The site on this bacterial GNAT family acetyltransferase posed a problem of mixed chemistry. A strand offered backbone and hydroxyl groups, flanked by aromatic rings, positive charges and a glycine-containing loop. A helical binder had to cover the greasy patches while finding partners for the polar groups it buried.

Target sequence: MIDLHGQISFAFLKKSRFTGSYKGMRYLLQKQEREKEAPKEEPPAGEDPGEKQAPVTKTVLEAVIWPEPFNYEVTKADKKHGKDFPFCEDGLWEAVGWLNREFEAGHF

Starting minibinder, 91 residues: SKEERLEKRLEKQAEKIKKAKSSKEFIKNIEEYMRILHENKVKKISPVELEMKEYLEKSLKEMEKEPKKYPFEATDAVRNLIRMLKIIEQN

In silico complex, binder last:
């Protein structure tokens, strides 16, 4: 099984992505910013230049898996699937649990 | 001292990485280097670790030229240790 204790910490993921491979399944863990759905309460709908204002985002931990042999950048999007987790210590270990469940289910 | 013992341990581990005879041994030795850094909460890069970072960067470039020769676990392990050392260097 994939066990990352002693190799990475949540502090590592604040500053860098982590990539790995396990028996034909490749995976990536990274900090990701997601756009929140709700629009700001006050923006007038008619101000189109205001659409360029930075949207409100949330930080998540993204986990992505795909089959070998290519890296994340080269692998086509339809071969990757992922899941978001809370960007915190517990979220990191939830993500590792998910990697192991996806591996055991063959979902790569 | 504690710092001297850590530096000696990291030098020893660096030699194990350089002398590894198989991909499994290489990966294991990379992962142990990361564990030593993590467990000891290393915050500043020493000349020993800087030399190792440079060695790994050169090794990664060569490994990426021959992707069918090296298992992805090995190149991922090298990338991850380089990233950890870069983070430490920036403190």
């Amino acid at each position: 099984m994939i066990d990352l204790h002693g190799q990475i910490s949540f502090a590592f993921l604040k500053k860098s992505r982590f990539t790995g491979s396990y028996k034909g399944m490749r995976y990536l863990l990274q900090k990701q910013e997601r756009e929140k759905e709700a629009p700001k309460e006050e923006p007038p709908a008619g101000e189109d230049p205001g659409e360029k204002q930075a949207p409100v985002t949330k930080t998540v931990l993204e986990a992505v898996i795909w089959p070998e042999p290519f890296n994340y950048e080269v692998t086509k999007a339809d071969k990757k699937h992922g899941k978001d987790f809370p960007f915190c210590e517990d979220g990191l270990w939830e993500a590792v649990g998910w990697l192991n469940r996806e591996f055991e289910a063959g979902h790569f | 001292s504690k710092e001297e013992r850590l530096e000696k341990r990291l030098e020893k581990q660096a030699e194990k990485i350089k002398k590894a005879k198989s991909s499994k041994e290489f990966i294991k030795n990379i992962e142990e280097y990361m564990r030593i850094l993590h467990e000891n909460k290393v915050k500043k890069i020493s000349p020993v670790e800087l030399e190792m970072k440079e060695y790994l960067e050169k090794s990664l470039k060569e490994m990426e030229k021959e992707p069918k020769k090296y298992p992805f676990e090995a190149t991922d392990a090298v990338r991850n240790l380089i990233r950890m050392l870069k983070i430490i260097e920036q403190n």

Nothing was measured, and all structures and outcomes here were computed predictions. The binder met the target's strand and nearby residues with helix 4, and the loop around target Gly6 with helix 2. Each round edited the reference, meaning the best design so far, and was compared with it.

Round 1 combined E73K and D76N, and the predicted effect on binding was strongly negative. Binder Glu73 had rested against target Ser21, while Asp76 hydrogen-bonded to target Thr19 and Ser21 and formed a salt bridge with Arg26. The variant could not be placed reliably. Losing that bridge was a plausible cause, but the edits were not separated.

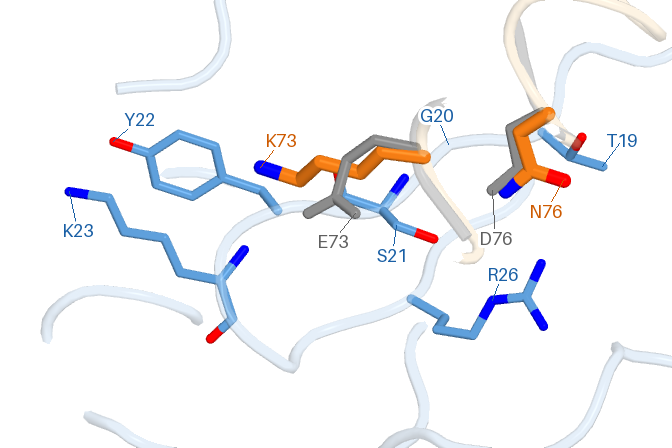
D76N and E73K overlaid on the earlier pose near target Thr19, Ser21 and Arg26, with old side chains gray, new ones orange and target residues blue. Here and below, any dashes link polar atoms that lie close in one sampled model; the text counts only contacts that most of the models share.

In round 2, D76K was predicted to be highly detrimental to binding. No dependable binding mode emerged. Lysine put a positive charge where aspartate had paired with target Arg26, probably turning attraction into repulsion.

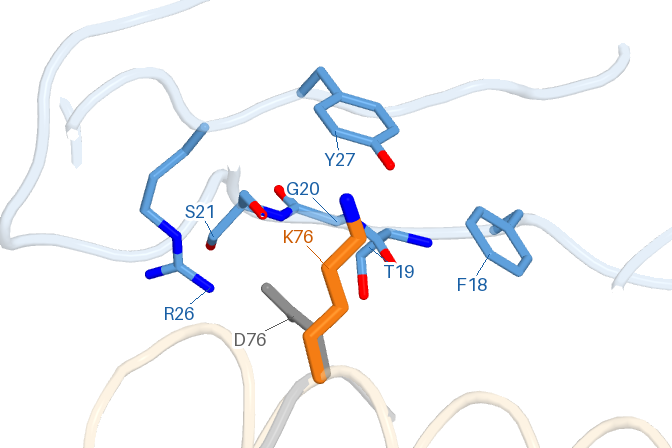
D76K overlaid on the earlier pose beside target Thr19, Ser21 and Arg26.

Round 3 tried E73Y, flagged as a possible no-op for predicted affinity. Tyrosine leaned on target Ser21 just as glutamate had, suggesting that this contact did not need a charge. The reference stayed.

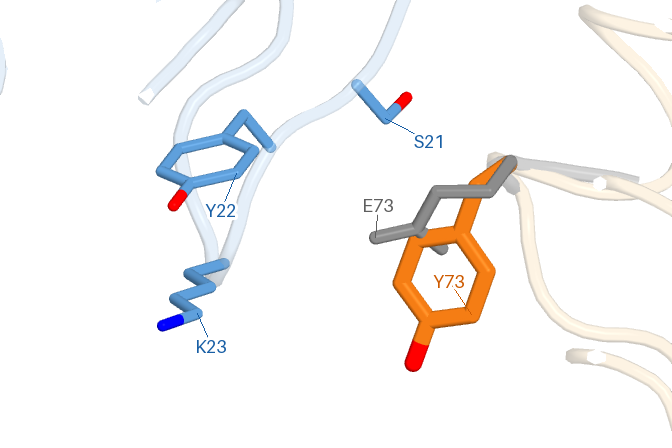
E73Y beside target Ser21, Tyr22 and Lys23.

In round 4, N80D with R83F was predicted to make the binder stick far less tightly. Binder Asn80 had touched target Phe18 and hydrogen-bonded to the Thr19 backbone, while Arg83 lay against target Phe12, Ser16 and Arg17. The variant's placement was uncertain. Aspartate lacks the amide's hydrogen-bond donor, and removing the like-charge pairing with Arg17 did not rescue the combination.

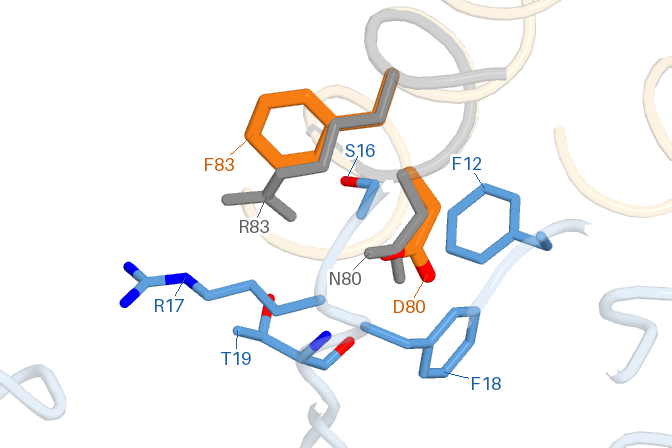
R83F and N80D overlaid on the earlier pose near target Phe12, Arg17, Phe18 and Thr19.

Round 5 paired F72Y with R83K, and the computed effect on binding was sharply negative. Binder Phe72 had nestled against target Arg26, Glu68 and Pro69. Both edits were conservative, adding a hydroxyl and keeping a charge, yet no credible complex was found. Either could have been responsible.

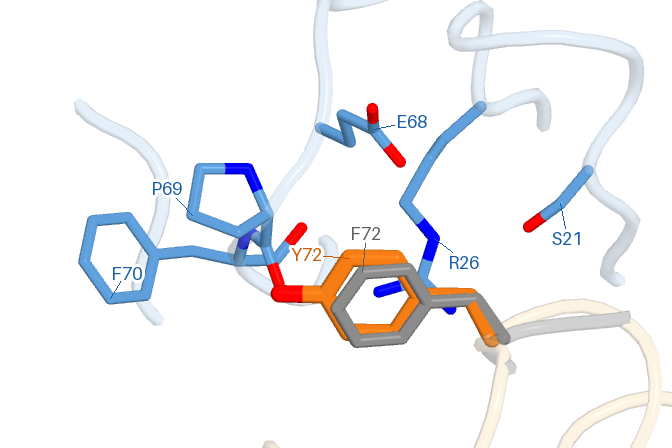
F72Y overlaid on the earlier pose near target Arg26, Glu68 and Pro69.

In round 6, I87Q was predicted to be very harmful to binding. Binder Ile87 had covered target Phe12 and Lys15, and the glutamine variant had no reliable pose. A polar amide was probably a poor substitute for branched hydrocarbon against an aromatic ring.

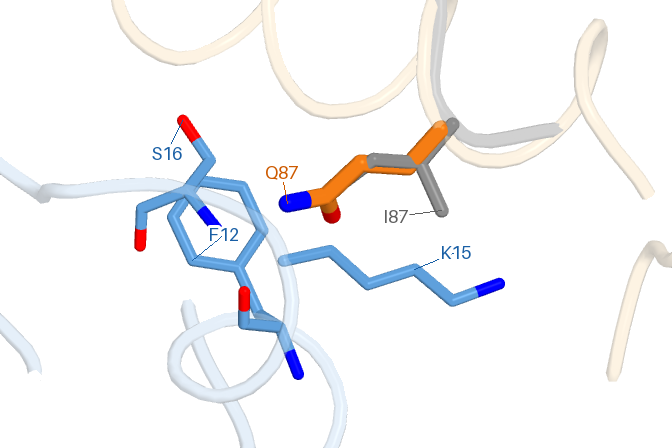
I87Q overlaid on the earlier pose beside target Phe12, Lys15 and Ser16.

Round 7, M34Y with D76E, was flagged for a large predicted affinity loss. Binder Met34 had only grazed target Gly6, Gln7 and Phe18, and the variant could not be positioned with confidence. Glutamate kept the charge at 76 but may have overshot its partners, or the bulky tyrosine may have crowded the loop.

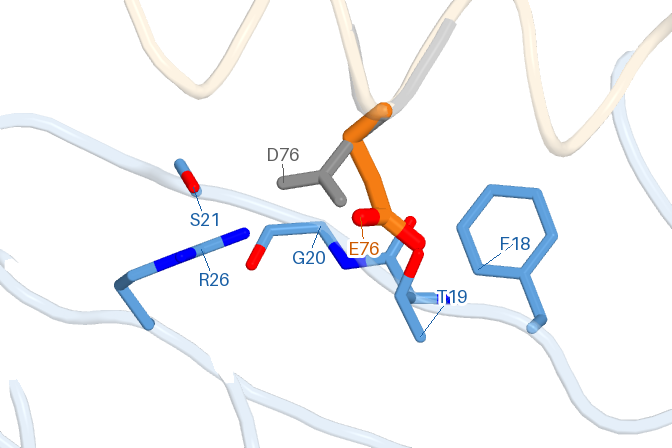
D76E overlaid on the earlier pose near target Thr19, Ser21 and Arg26.

In round 8, N80M made the modelled binder stick much less tightly. No trustworthy pose remained. Methionine might have suited target Phe18, but it could not replace asparagine's hydrogen bond to the Thr19 backbone.

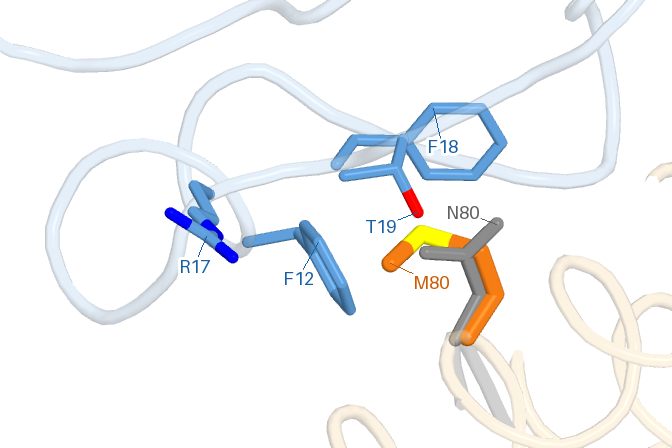
N80M overlaid on the earlier pose near target Phe18 and Thr19.

Round 9 joined D76Q and N80V, with a strongly negative predicted effect. The binding mode was again unresolved. Glutamine gave up the charge facing target Arg26, and valine the amide facing the Thr19 backbone, so either change could have loosened the hold on the strand.

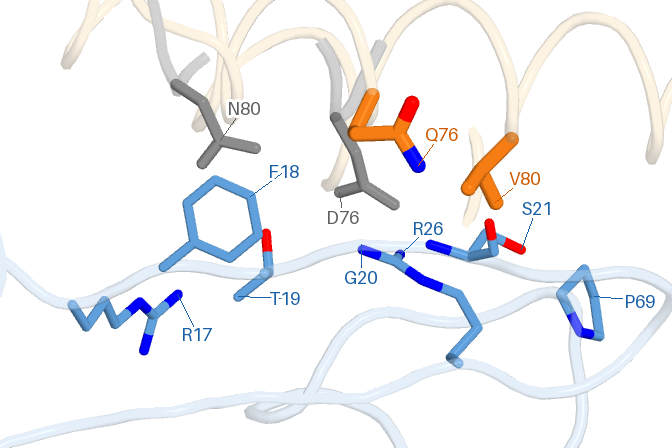
D76Q and N80V near target Phe18, Thr19, Ser21 and Arg26.

In round 10, N80F was predicted to be severely detrimental. An aromatic neighbor for target Phe18 produced no convincing complex. As with methionine, extra hydrophobic surface apparently could not stand in for a small amide bonded to the backbone.

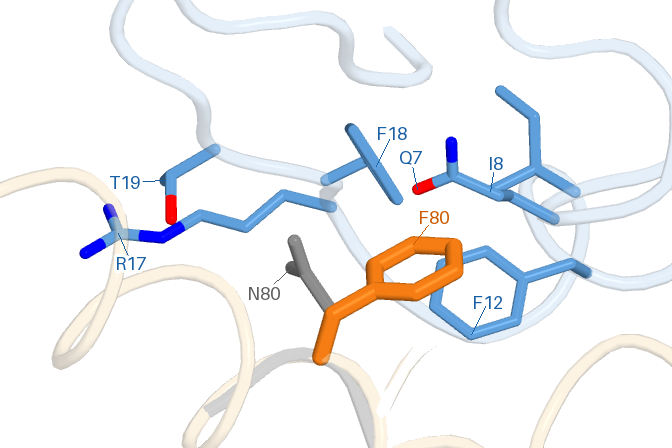
N80F overlaid on the earlier pose near target Phe12, Phe18 and Thr19.

Round 11 tested M34L alone, and the flag was a large computed affinity loss. The variant had no secure placement. Methionine's faint contacts with target Gly6, Gln7 and Phe18 did not explain so large an effect.

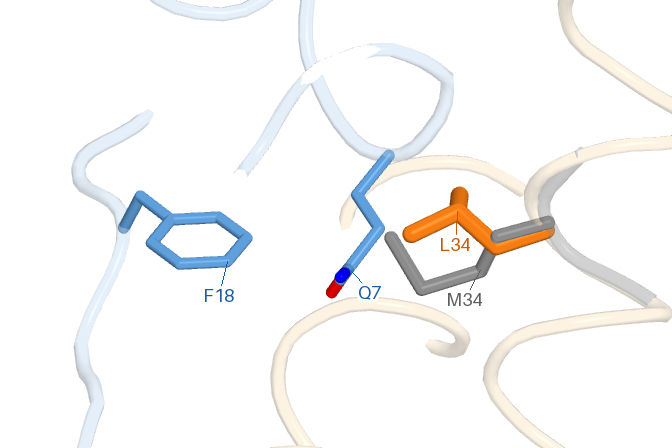
M34L overlaid on the earlier pose beside target Gln7 and Phe18.

In round 12, S23N with P47L was predicted to make the binder stick more tightly, and the pair entered the reference. Neither position, in binder helices 2 and 3, held a lasting target contact before or after, so direct contacts did not explain the gain. Leucine suits a helix better than proline and may have steadied the fold, but neither edit was tested alone.

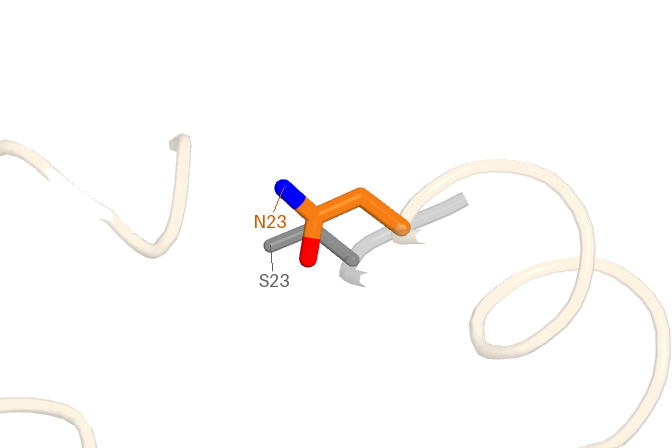
S23N, with no target residue close enough to be drawn.

Round 13 combined F72Y and R83Y, and the predicted effect was heavily negative. In the new reference, binder Arg83 hydrogen-bonded to target Thr19 while lying against Phe12 and Arg17. The variant could not be placed reliably. Losing that bond may have mattered, as may the added hydroxyl at 72, near target Glu68 and Pro69.

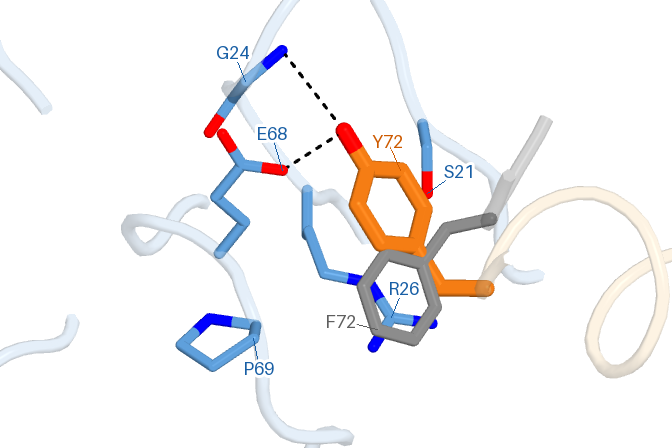
F72Y near target Arg26, Glu68 and Pro69.

In round 14, D76S was predicted to be highly detrimental to binding. No dependable pose appeared. Serine could still hydrogen-bond, but had no charge for target Arg26 and less reach toward Thr19 and Ser21. Together with the earlier edits here, this suggested a need for both aspartate's charge and its length.

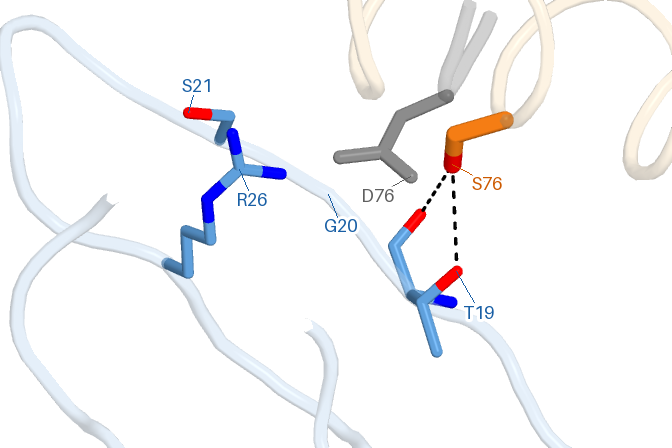
D76S beside target Thr19, Gly20, Ser21 and Arg26.

Round 15, E73Q with N80E, was flagged for a steep predicted affinity loss. Binder Glu73 had by then been touching target Ser21 and Tyr22 and hydrogen-bonding to the Lys23 backbone, close to the like-charged Glu68. The variant's pose was uncertain. Glutamine should have eased that repulsion, so replacing Asn80 with a longer acid was the likelier cause, though unproven.

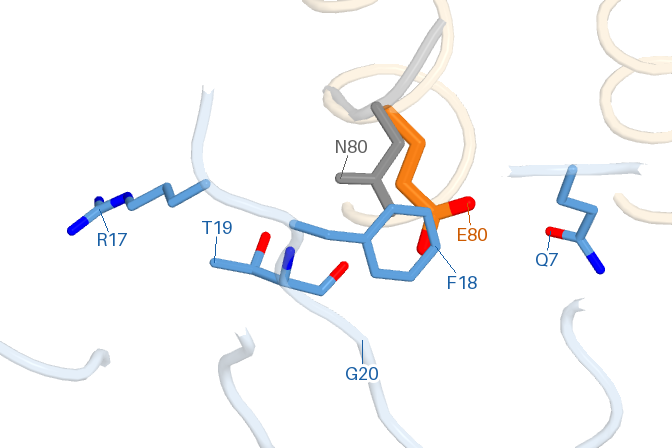
N80E overlaid on the earlier pose near target Phe18, Thr19 and Gly20.

In round 16, H38N was predicted to make the binder stick far more tightly, and it was carried forward. Histidine, in helix 2, had simply rested against target Gly6 and Ser9. Asparagine instead hydrogen-bonded to the backbone of Gly6 and Gln7. Its compact amide probably fitted the loop's exposed peptide groups better than the ring had.

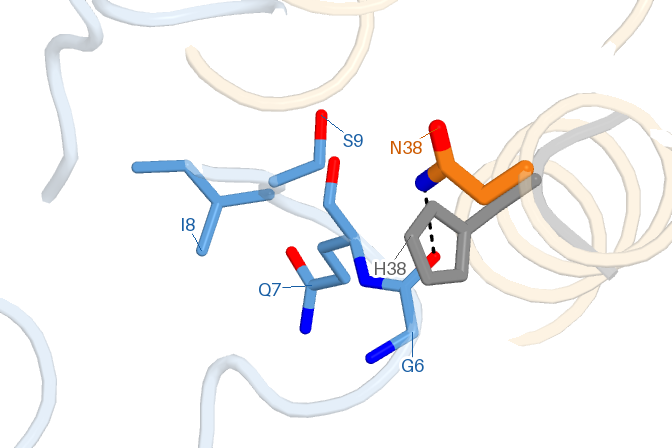
H38N beside target Gly6, Gln7, Ile8 and Ser9.

Round 17 paired M34V with F72A, and the predicted effect on binding was neutral, leaving the reference unchanged. Valine kept methionine's contact with target Gln7, while alanine retained Arg26 but lost Glu68 and Pro69. Binder Glu31 gained a hydrogen bond to Gln7 involving backbone. However, binder Arg35 lost its hold on Gly6, and Asn38 its bond to Gln7.

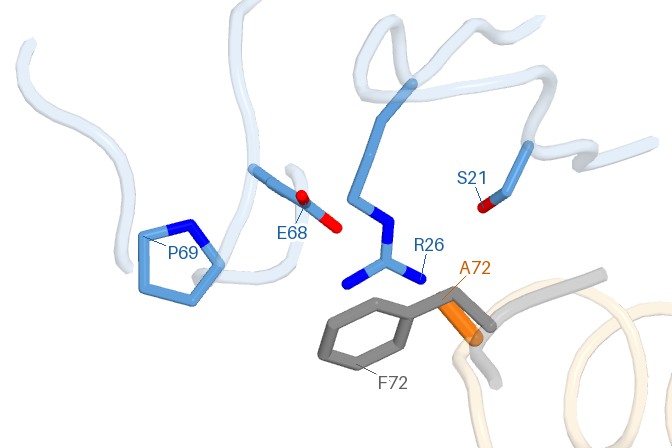
F72A near target Arg26, Glu68 and Pro69.

In round 18, R35L was predicted to be strongly detrimental. Binder Arg35 had lain against target Gly6, with a hydrogen bond between their backbones. Leucine instead touched the target's Glu73. Binder Asn38 also lost its bond to Gln7, and Arg83 its contact with Arg17. Since leucine has the same backbone groups, the losses suggested that the binder had shifted.

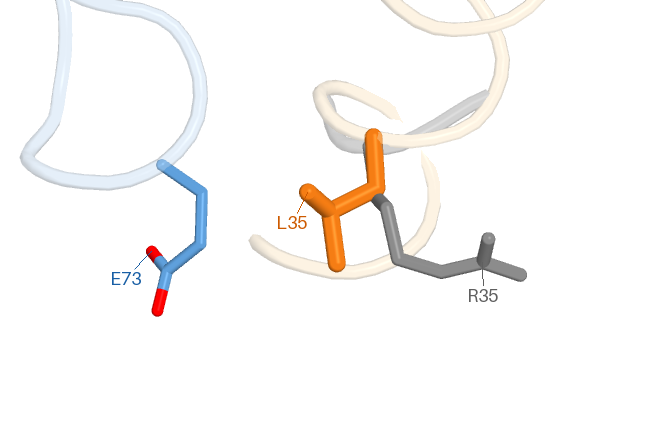
R35L beside target Glu73, with the old binder laid onto the new pose.

Round 19 tried F72A alone, flagged as a predicted affinity loss. Alanine again reached target Arg26 but not Glu68 or Pro69, probably leaving a gap where the ring had been. Binder Arg35 lost its backbone bond to Gly6, and binder Glu73 moved away from target Tyr22 and Glu68. The comparison with round 17 suggested that M34V had offset this cost, although the contacts did not settle how.

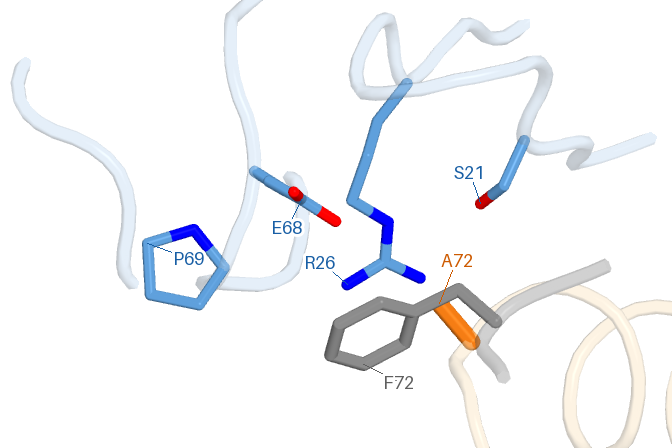
F72A beside target Ser21, Arg26, Glu68 and Pro69.

The best design overall came from round 16 and carried S23N, H38N and P47L. It had a confidently modelled interface and was predicted to bind far better than the start.

Final sequence: SKEERLEKRLEKQAEKIKKAKSNKEFIKNIEEYMRILNENKVKKISLVELEMKEYLEKSLKEMEKEPKKYPFEATDAVRNLIRMLKIIEQN

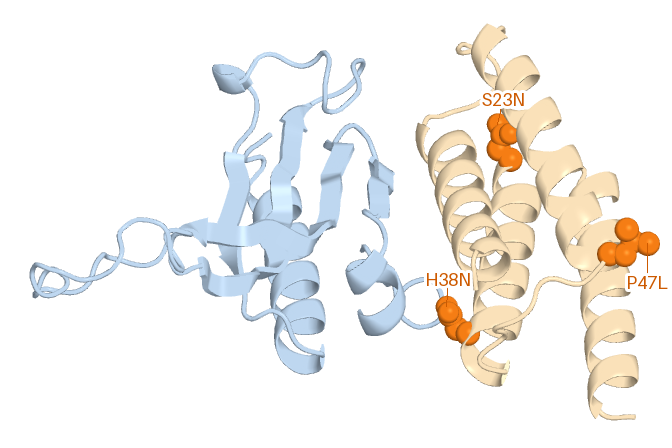
The final complex, with the target pale blue, the binder pale orange and side chains that differ from the start as orange spheres.

For this target, the predictions favored short polar side chains matched to the strand and loop. On binder helix 4, that meant Asp76 for target Thr19, Ser21 and Arg26, and Asn80 for the Thr19 backbone. On helix 2, it meant Asn38 for the backbone of target Gly6 and Gln7, with Arg35 kept against Gly6.

Around these, the predictions favored hydrophobic cover, with binder Phe72 against target Arg26, Glu68 and Pro69, and Ile87 against target Phe12 and Lys15. Binder Arg83 appeared worth keeping despite nearby target Arg17, though it was only ever changed alongside another residue. Asn23 and Leu47 helped as a pair, away from the interface. Position 73 tolerated tyrosine in the starting design, and position 34 accepted valine alongside F72A.

The predictions argued against removing or reversing the charge at 76, placing hydrophobic residues at 80, making 87 polar, trimming 72 to alanine on its own, and putting leucine at 34 or 35.